Q: What are the two sequences?

A: The target is a bacterial NADPH-dependent oxidoreductase: MPSPLLILTASHNRNLQLAERVLAASRTAGLSASVLDLTALALSFYTSRGEAQGPGADFERLHQAMAEAGGLWICAPEYNGGIPPSLTNAIAWLSRAAEDFRSLFNGKPVALATHSGGGGQKVLSALRIQFSHLGCIVLGRELLSHSRKPANPDTITAMVTQMQHLMGAGLGH

The starting design is a 63-residue minibinder: PKFTDEEMNAYVADNEVFDEIVAEAEAIVDAIVAENGLDQDEREELAEEIVDVVLIEKMEAEQ

This is the structural model for those sequences.
């Protein structure tokens, strides 16, 4: 099986809907993909003091999805001008899964998306900094969605095609 | 409703005013007193509602 696109949503409403649009476009393009809702995972709050207590019951599911993923697509709202806690917490635990904190990220293509009630530029910028730091190959195009400026389906298709190319997901390099 | 979603979305696209309207709406949301009991999803919905208020006022002013 080719390594799939893992689509992460950090909220259960509009960004989940956006993630499902990306899933549908991936399916149309023949790209294996799945959606994982971070808000539905039972993860402990990460602190260095609490690391010995473990990451919670659903971490292995998240870890396995990340390890198998050939690329990531992030759908996150803008909370307080930044990245929502569900996503920062997941990243914190994932970065501790091995001694190399980049081991689950480095070299992976990442597409960034937001459905935000505001403009969404601040969360997109923060995500770009975060995933670049983790060694991901972050797509230059970003997907911005709002009720009054919905994500353009042609943009979704173009970004999925670019992700397929970068992932080499069995489509022939 | 005075305008449909399609009419509002077309107006925003045709006039290239999304950023302007969102910036104006953000200023209004910022001026509103803190919402006791609103979670982050509820605050996102408020922001979208204020965008619609600003947008409708602009569209009405052009009639």
């Amino acid at each position: 099986m080719p390594s799939p696109l893992l689509i992460l949503t950090a909220s259960h409403n509009r960004n989940l809907q956006l993630a499902e649009r990306v899933l549908a476009a991936s399916r149309t393009a023949g790209l294996s993909a799945s959606v994982l809702d971070l808000t539905a995972l039972a993860l402990s709050f990460y602190t260095s003091r609490g690391e010995a207590q473990g990451p919670g019951a659903d971490f292995e599911r998240l870890h396995q999805a990340m390890a198998e993923a050939g690329g990531l697509w992030i759908c996150a709202p803008e909370y307080n001008g930044g990245i929502p806690p569900s996503l920062t917490n997941a990243i914190a635990w994932l970065s501790r899964a091995a001694e190399d904190f980049r081991s689950l990220f480095n070299g992976k293509p990442v597409a960034l998306a937001t459905h935000s009630g505001g403009g969404g530029q601040k969360v997109l910028s923060a995500l770009r900094i975060q995933f670049s730091h983790l060694g991901c190959i972050v797509l230059g195009r970003e997907l911005l969605s709002h009720s009054r400026k919905p994500a353009n389906p042609d943009t979704i298709t173009a970004m999925v095609t670019q992700m397929q190319h970068l992932m080499g997901a069995g489509l022939g390099h | 409703p005075k305008f449909t979603d399609e009419e509002m979305n077309a107006y925003v696209a045709d006039n290239e005013v999304f950023d302007e309207i969102v910036a104006e709406a953000e200023a209004i949301v910022d001026a509103i007193v803190a919402e006791n009991g609103l979670d982050q999803d509820e605050r996102e919905e408020l922001a979208e509602e204020i965008v619609d208020v600003v947008l409708i006022e602009k569209m009405e002013a052009e009639q």

Q: Where is the site?

A: It is mostly target loops: S11 and N13, Y79 and N80, H115 through G119, and H146 through K149, plus helical R14 and P77 on a strand. None of these binders has been made or tested, so all structures and binding effects are predictions. The starting design, our first baseline, has no reliable placement on the target.

Q: What do the binder swaps E26Y and E44T do?

A: Computed binding is essentially unchanged. Y26, in helix 2, rests against target G117, while T44, in helix 3, only grazes S116 and G117. Neither swap is kept.

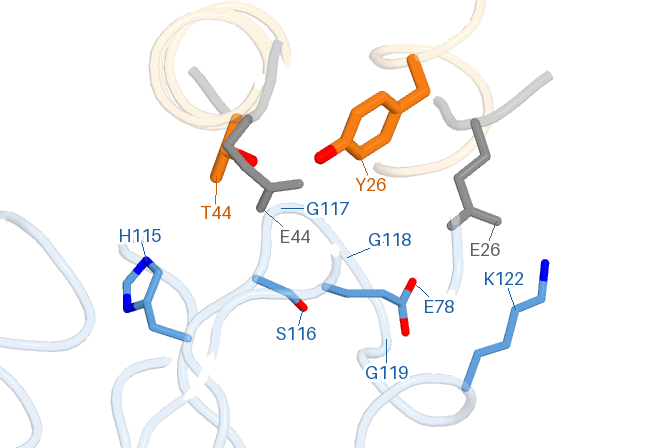
E26Y and E44T near target S116 and G117, with old side chains gray, new ones orange and target residues blue. Only one of the repeated predictions is pictured each time, with dashes for its possible hydrogen bonds; the description keeps to bonds found in a majority of the models.

Q: And Q40P with L55A, both in helix 3?

A: This variant scores level with the baseline. P40 lies against target Y79, and A55 finds no lasting partner. The starting design stays.

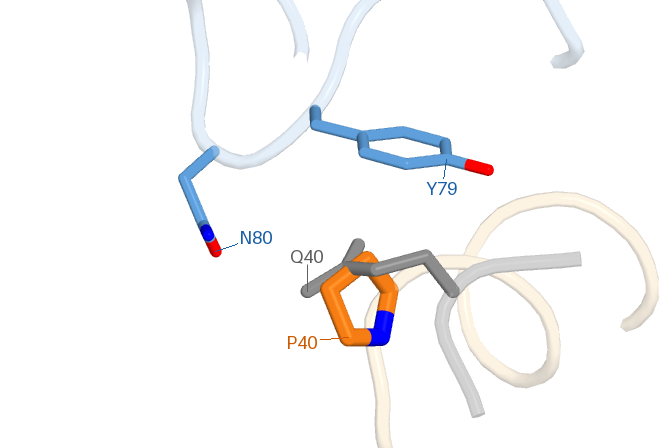
Q40P beside target Y79 and N80.

Q: What about D5N and E44I?

A: Computed binding goes up. N5, in helix 1, hydrogen-bonds to target R148, and I44 settles against S116. A nonpolar side chain may be easier to bury there than a charged glutamate, though either swap could be responsible. This becomes the baseline.

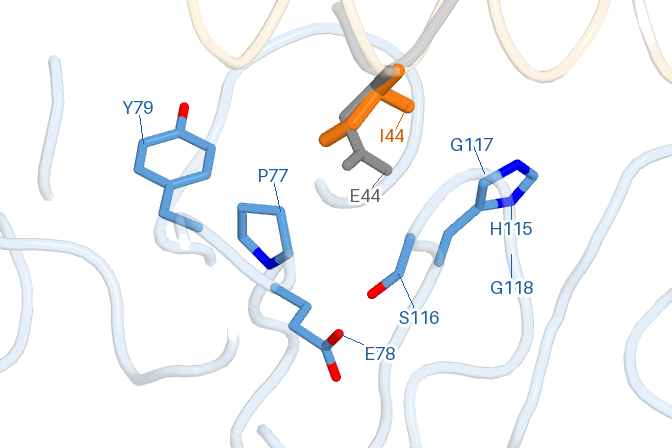
E44I among target P77, Y79, S116 and G117.

Q: How do D41N, I44L, E45G and V51A fare together?

A: They score far below the baseline, with no dependable pose. Previously, D41 hydrogen-bonded to target Y79, I44 touched S116, E45 formed a salt bridge with R14, and V51 met H146. Glycine cannot make that bridge and tends to destabilize helices, but the cause could lie with any of these swaps.

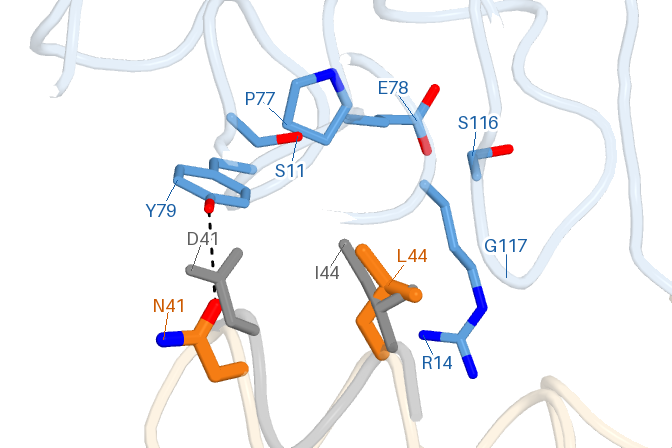
I44L and D41N near target R14, Y79 and S116.

Q: What happens with Q40P and D41E?

A: The pair scores above the baseline and is carried forward. P40 keeps glutamine's contact with target Y79 but gives up its hydrogen bonds to N80. E41 still hydrogen-bonds to Y79, and binder E45 gains a hydrogen bond to target N13. Proline often suits the start of a helix, though Q40P brought no gain alongside L55A, so its share is uncertain.

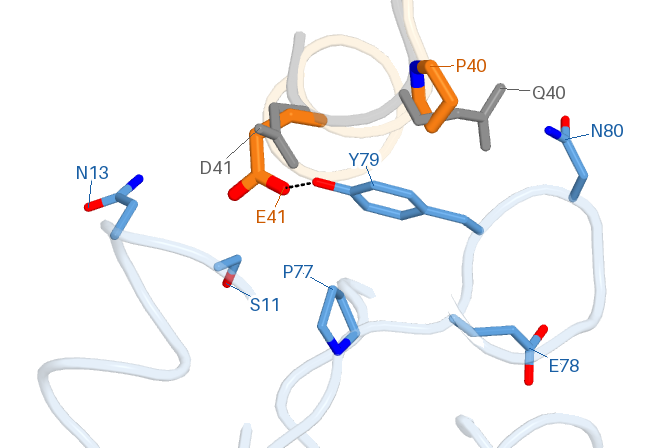
D41E and Q40P near target N13, Y79 and N80.

Q: And A27P with V51F?

A: Computed binding goes up sharply, giving a new baseline. Position 27, in helix 2, has no stable target contact either way. V51 reached target H146, whereas F51 covers both H146 and R148. An aromatic ring suits the flat faces of histidine and arginine, making F51 the likelier contributor. Elsewhere, binder I44 trades target Y79 for P77, and binder E48 gains a hydrogen bond to the S147 backbone. Binder N9 loses its bond to that backbone, and binder R43 its bond to N80.

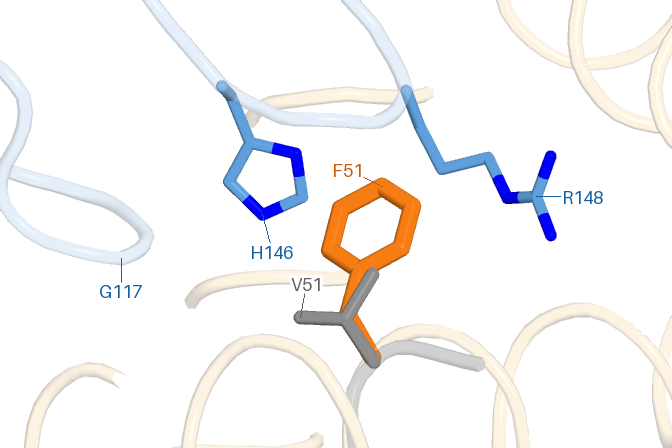
V51F beside target G117, H146 and R148.

Q: What comes of V12A, N15E, N36H and E45F?

A: The variant scores above the baseline, and all four are kept. F45 lies against target N13 and R14, replacing glutamate's hydrogen bond and salt bridge. Covering those side chains may be worth more than exposed polar bonds, though the swap is not isolated. Binder A12 skims target R148 as valine did, E15 now brushes K149, and position 36 stays clear. Binder E41 and E48 also draw snug against target Y79 and H115, respectively.

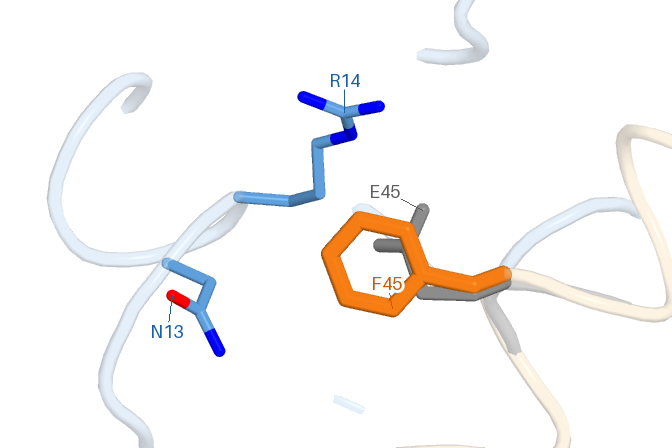
E45F beside target N13 and R14.

Q: What about F18N and I44H?

A: Computed binding goes down steeply, and the placement becomes uncertain. F18, in helix 2, leaned on target H146 and K149, while I44 fitted against P77 and S116. Both swaps put polar groups where nonpolar surface presumably helped.

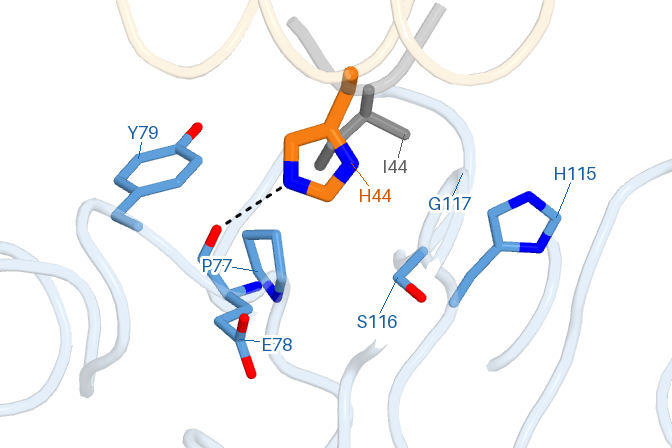
I44H near target P77, Y79 and S116.

Q: How about A12L, F18T, E41L and I44F?

A: These land far below the baseline, without a trustworthy pose. Position 12 was only marginally near target R148. Threonine lacks the ring that met H146 and K149, leucine cannot make E41's hydrogen bond to Y79, and phenylalanine may crowd the space by P77 and S116. Their effects cannot be separated.

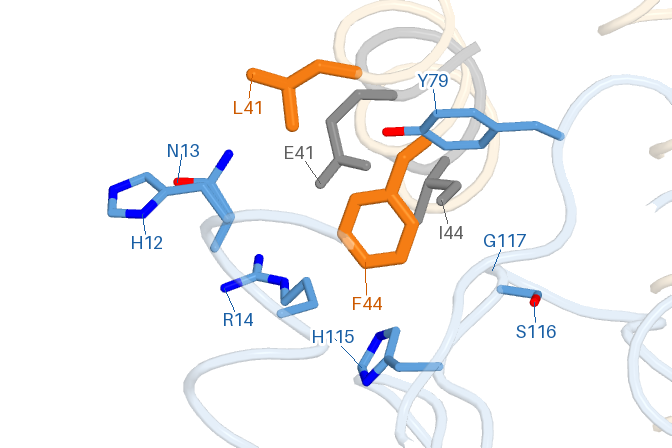
E41L and I44F, overlaid on the earlier design's pose, near target R14, Y79 and S116.

Q: What do E41Q and F45Y do?

A: Computed binding goes down. Q41 preserves both the hydrogen bond and the close fit with target Y79. Y45 still covers N13 and R14, and adds a hydrogen bond to N13. Binder I44 and D52 even gain contact with target Y79 and R148, respectively. The contacts do not explain the decline, and the baseline stands.

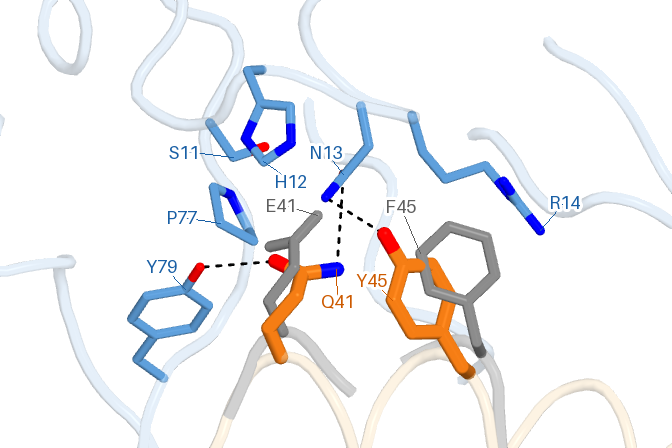
E41Q and F45Y near target N13, R14 and Y79.

Q: And F18D with F51Y?

A: The variant scores far below the baseline and has no clear pose. Both phenylalanines bordered target H146, with F18 also reaching K149 and F51 reaching R148. Aspartate removes one ring and tyrosine adds a hydroxyl to the other, so this patch may prefer nonpolar cover despite its positive charges.

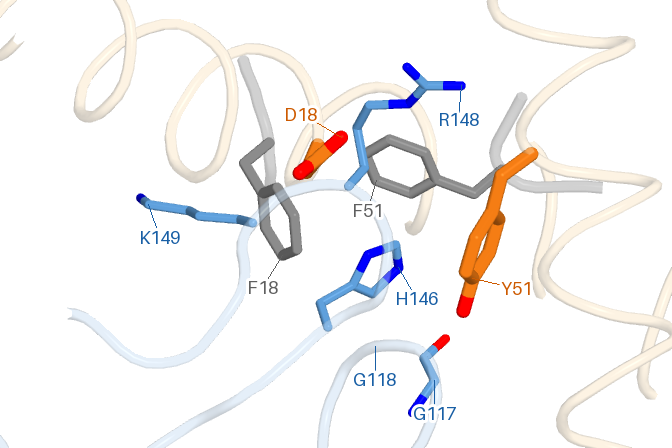
F51Y and F18D, overlaid on the earlier design's pose, near target H146, R148 and K149.

Q: What is the effect of V22D and A47L?

A: Computed binding goes down heavily. D22, in helix 2, keeps valine's contact with target G118 and adds a hydrogen bond to the G119 backbone. L47 touches G117, as alanine did. The contacts alone do not account for the drop, but glycines allow a close approach, where a buried charge or extra bulk could be costly.

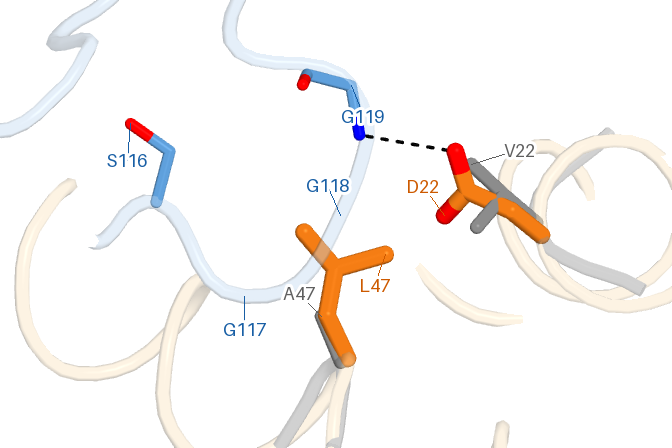
V22D and A47L along target S116 through G119.

Q: What about E41D and E48M?

A: They score far below the baseline, and no pose is convincing. E48 formed a salt bridge with target R14, hydrogen-bonded to H115 and S147, and nestled against G117 and H146. Methionine cannot reproduce that polar network. D41 shortens the reach toward target Y79, but aspartate bonded there in an earlier baseline, so E48M is the stronger suspect.

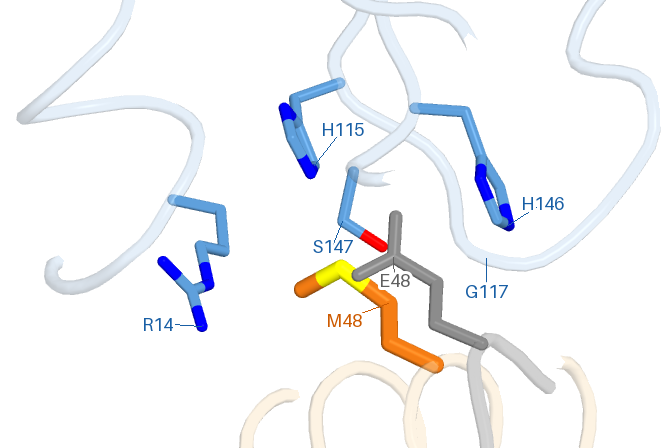
E48M among target R14, H115, H146 and S147.

Q: How do V22A and E48K compare?

A: Computed binding goes down a long way, with the binder no longer reliably placed. Alanine offers target G118 less surface than valine did. Lysine reverses the charge that paired with R14, so repulsion probably contributes.

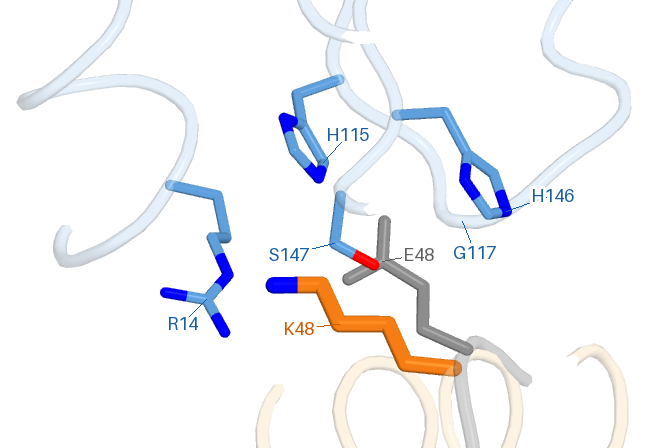
E48K, overlaid on the earlier design's pose, near target R14, H115 and S147.

Q: And F45M, F51R, D52F and L55K?

A: This set falls far below the baseline and lacks a settled pose. It removes the rings covering target N13, R14, H146 and R148, along with D52's salt bridge and L55's nonpolar contact to R148. Putting positive R51 and K55 around that arginine plausibly adds repulsion.

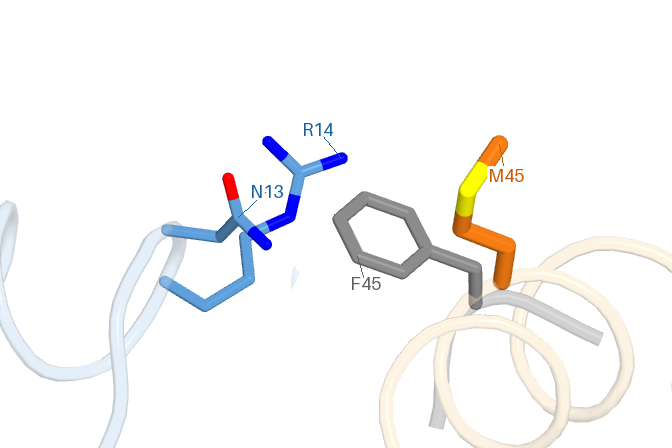
F45M, overlaid on the earlier design's pose, beside target N13 and R14.

Q: What happens with E48D and D52E?

A: Computed binding goes down markedly, although both charges are conserved. E52 retains the salt bridge to target R148. D48 still pairs with R14, hydrogen-bonds to H115 and touches S147, but it loses the hydrogen bonds to S147 and the close fit against H115, G117 and H146. That suggests position 48 needs glutamate's length as well as its charge.

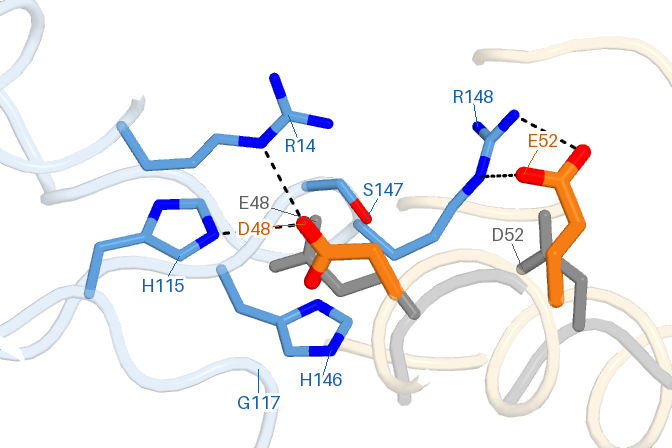
E48D and D52E near target R14, H115, S147 and R148.

Q: What about P40S and A47M?

A: The pair scores far below the baseline. S40 stays against target Y79 and adds a hydrogen bond to N80, while binder E41 loses its close fit with Y79. M47 still touches target G117. As with leucine, a larger residue at 47 may hold the helix off the glycine loop, though neither swap appears alone.

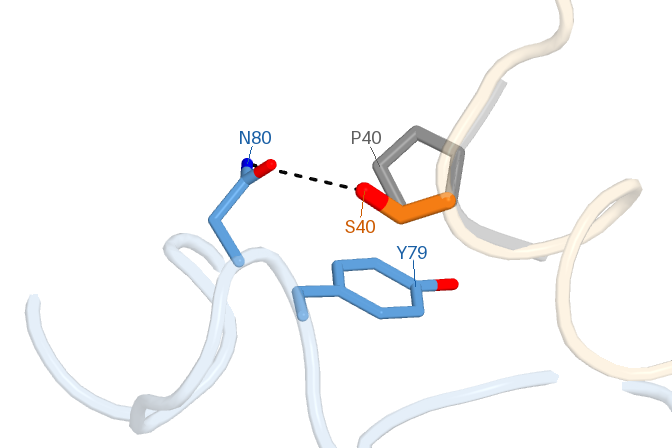
P40S beside target Y79 and N80.

Q: How do I44Q and F51W turn out?

A: Computed binding goes down sharply, leaving the pose in doubt. Glutamine brings a polar amide to where isoleucine met target P77 and S116. Tryptophan may be too large for phenylalanine's place against H146 and R148.

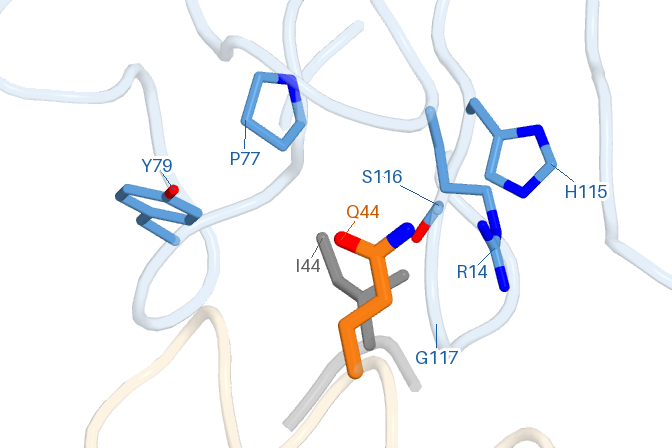
I44Q near target P77, Y79 and S116.

Q: And E15R with F18H?

A: This variant scores far below the baseline, with no secure placement. E15 only brushed target K149, but arginine would bring a like charge near it. H18 offers a smaller, more polar ring to H146 and K149. Every variant replacing F18 loses its pose, though each has other swaps too.

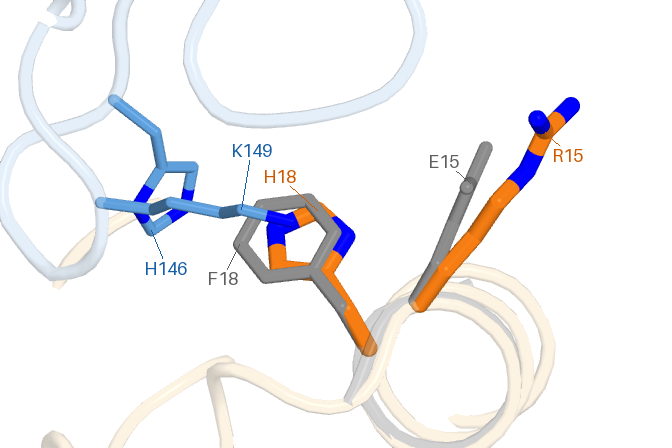
E15R and F18H, overlaid on the earlier design's pose, near target H146 and K149.

Q: Which design is best overall?

A: It carries D5N, V12A, N15E, A27P, N36H, Q40P, D41E, E44I, E45F and V51F. Its computed binding is far above the start's, and its interface is confidently predicted.

Its sequence is: PKFTNEEMNAYAADEEVFDEIVAEAEPIVDAIVAEHGLDPEERIFLAEEIFDVVLIEKMEAEQ

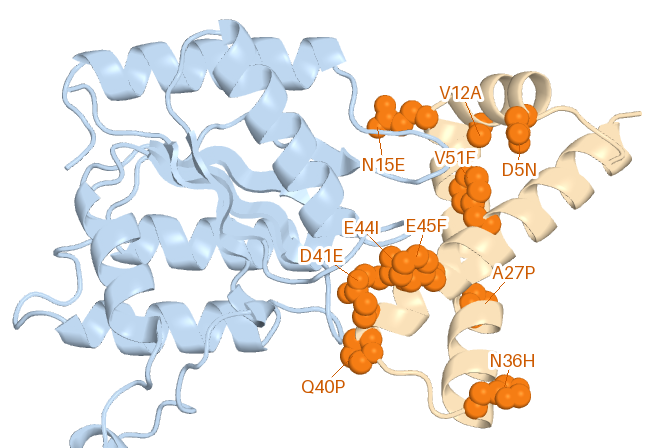
The final complex, with the target pale blue, the binder pale orange and side chains that differ from the start as orange spheres.

Q: What does this target want from a binder?

A: The predictions favor an interface led by helix 3, with glutamate at binder position 48 reaching target R14, H115 and S147. Around it, they favor phenylalanine at 45 over target N13 and R14, and at 18 and 51 flanking H146. Binder I44 fits against target P77 and S116, while P40 and E41 engage Y79. Compact, nonpolar V22 and A47 face the target's glycine loop. Target R148 takes hydrogen bonds from binder N5 and N9, a salt bridge from D52, and nonpolar contact from M8 and L55.

Since the swaps come in groups, single-position preferences remain inferences. The predictions argue against shortening, neutralizing or reversing E48, making positions 18, 44 or 51 more polar, enlarging A47, and adding positive charge near target R148 or K149. Even a variant with an extra hydrogen bond can score below one that keeps these side chains in place.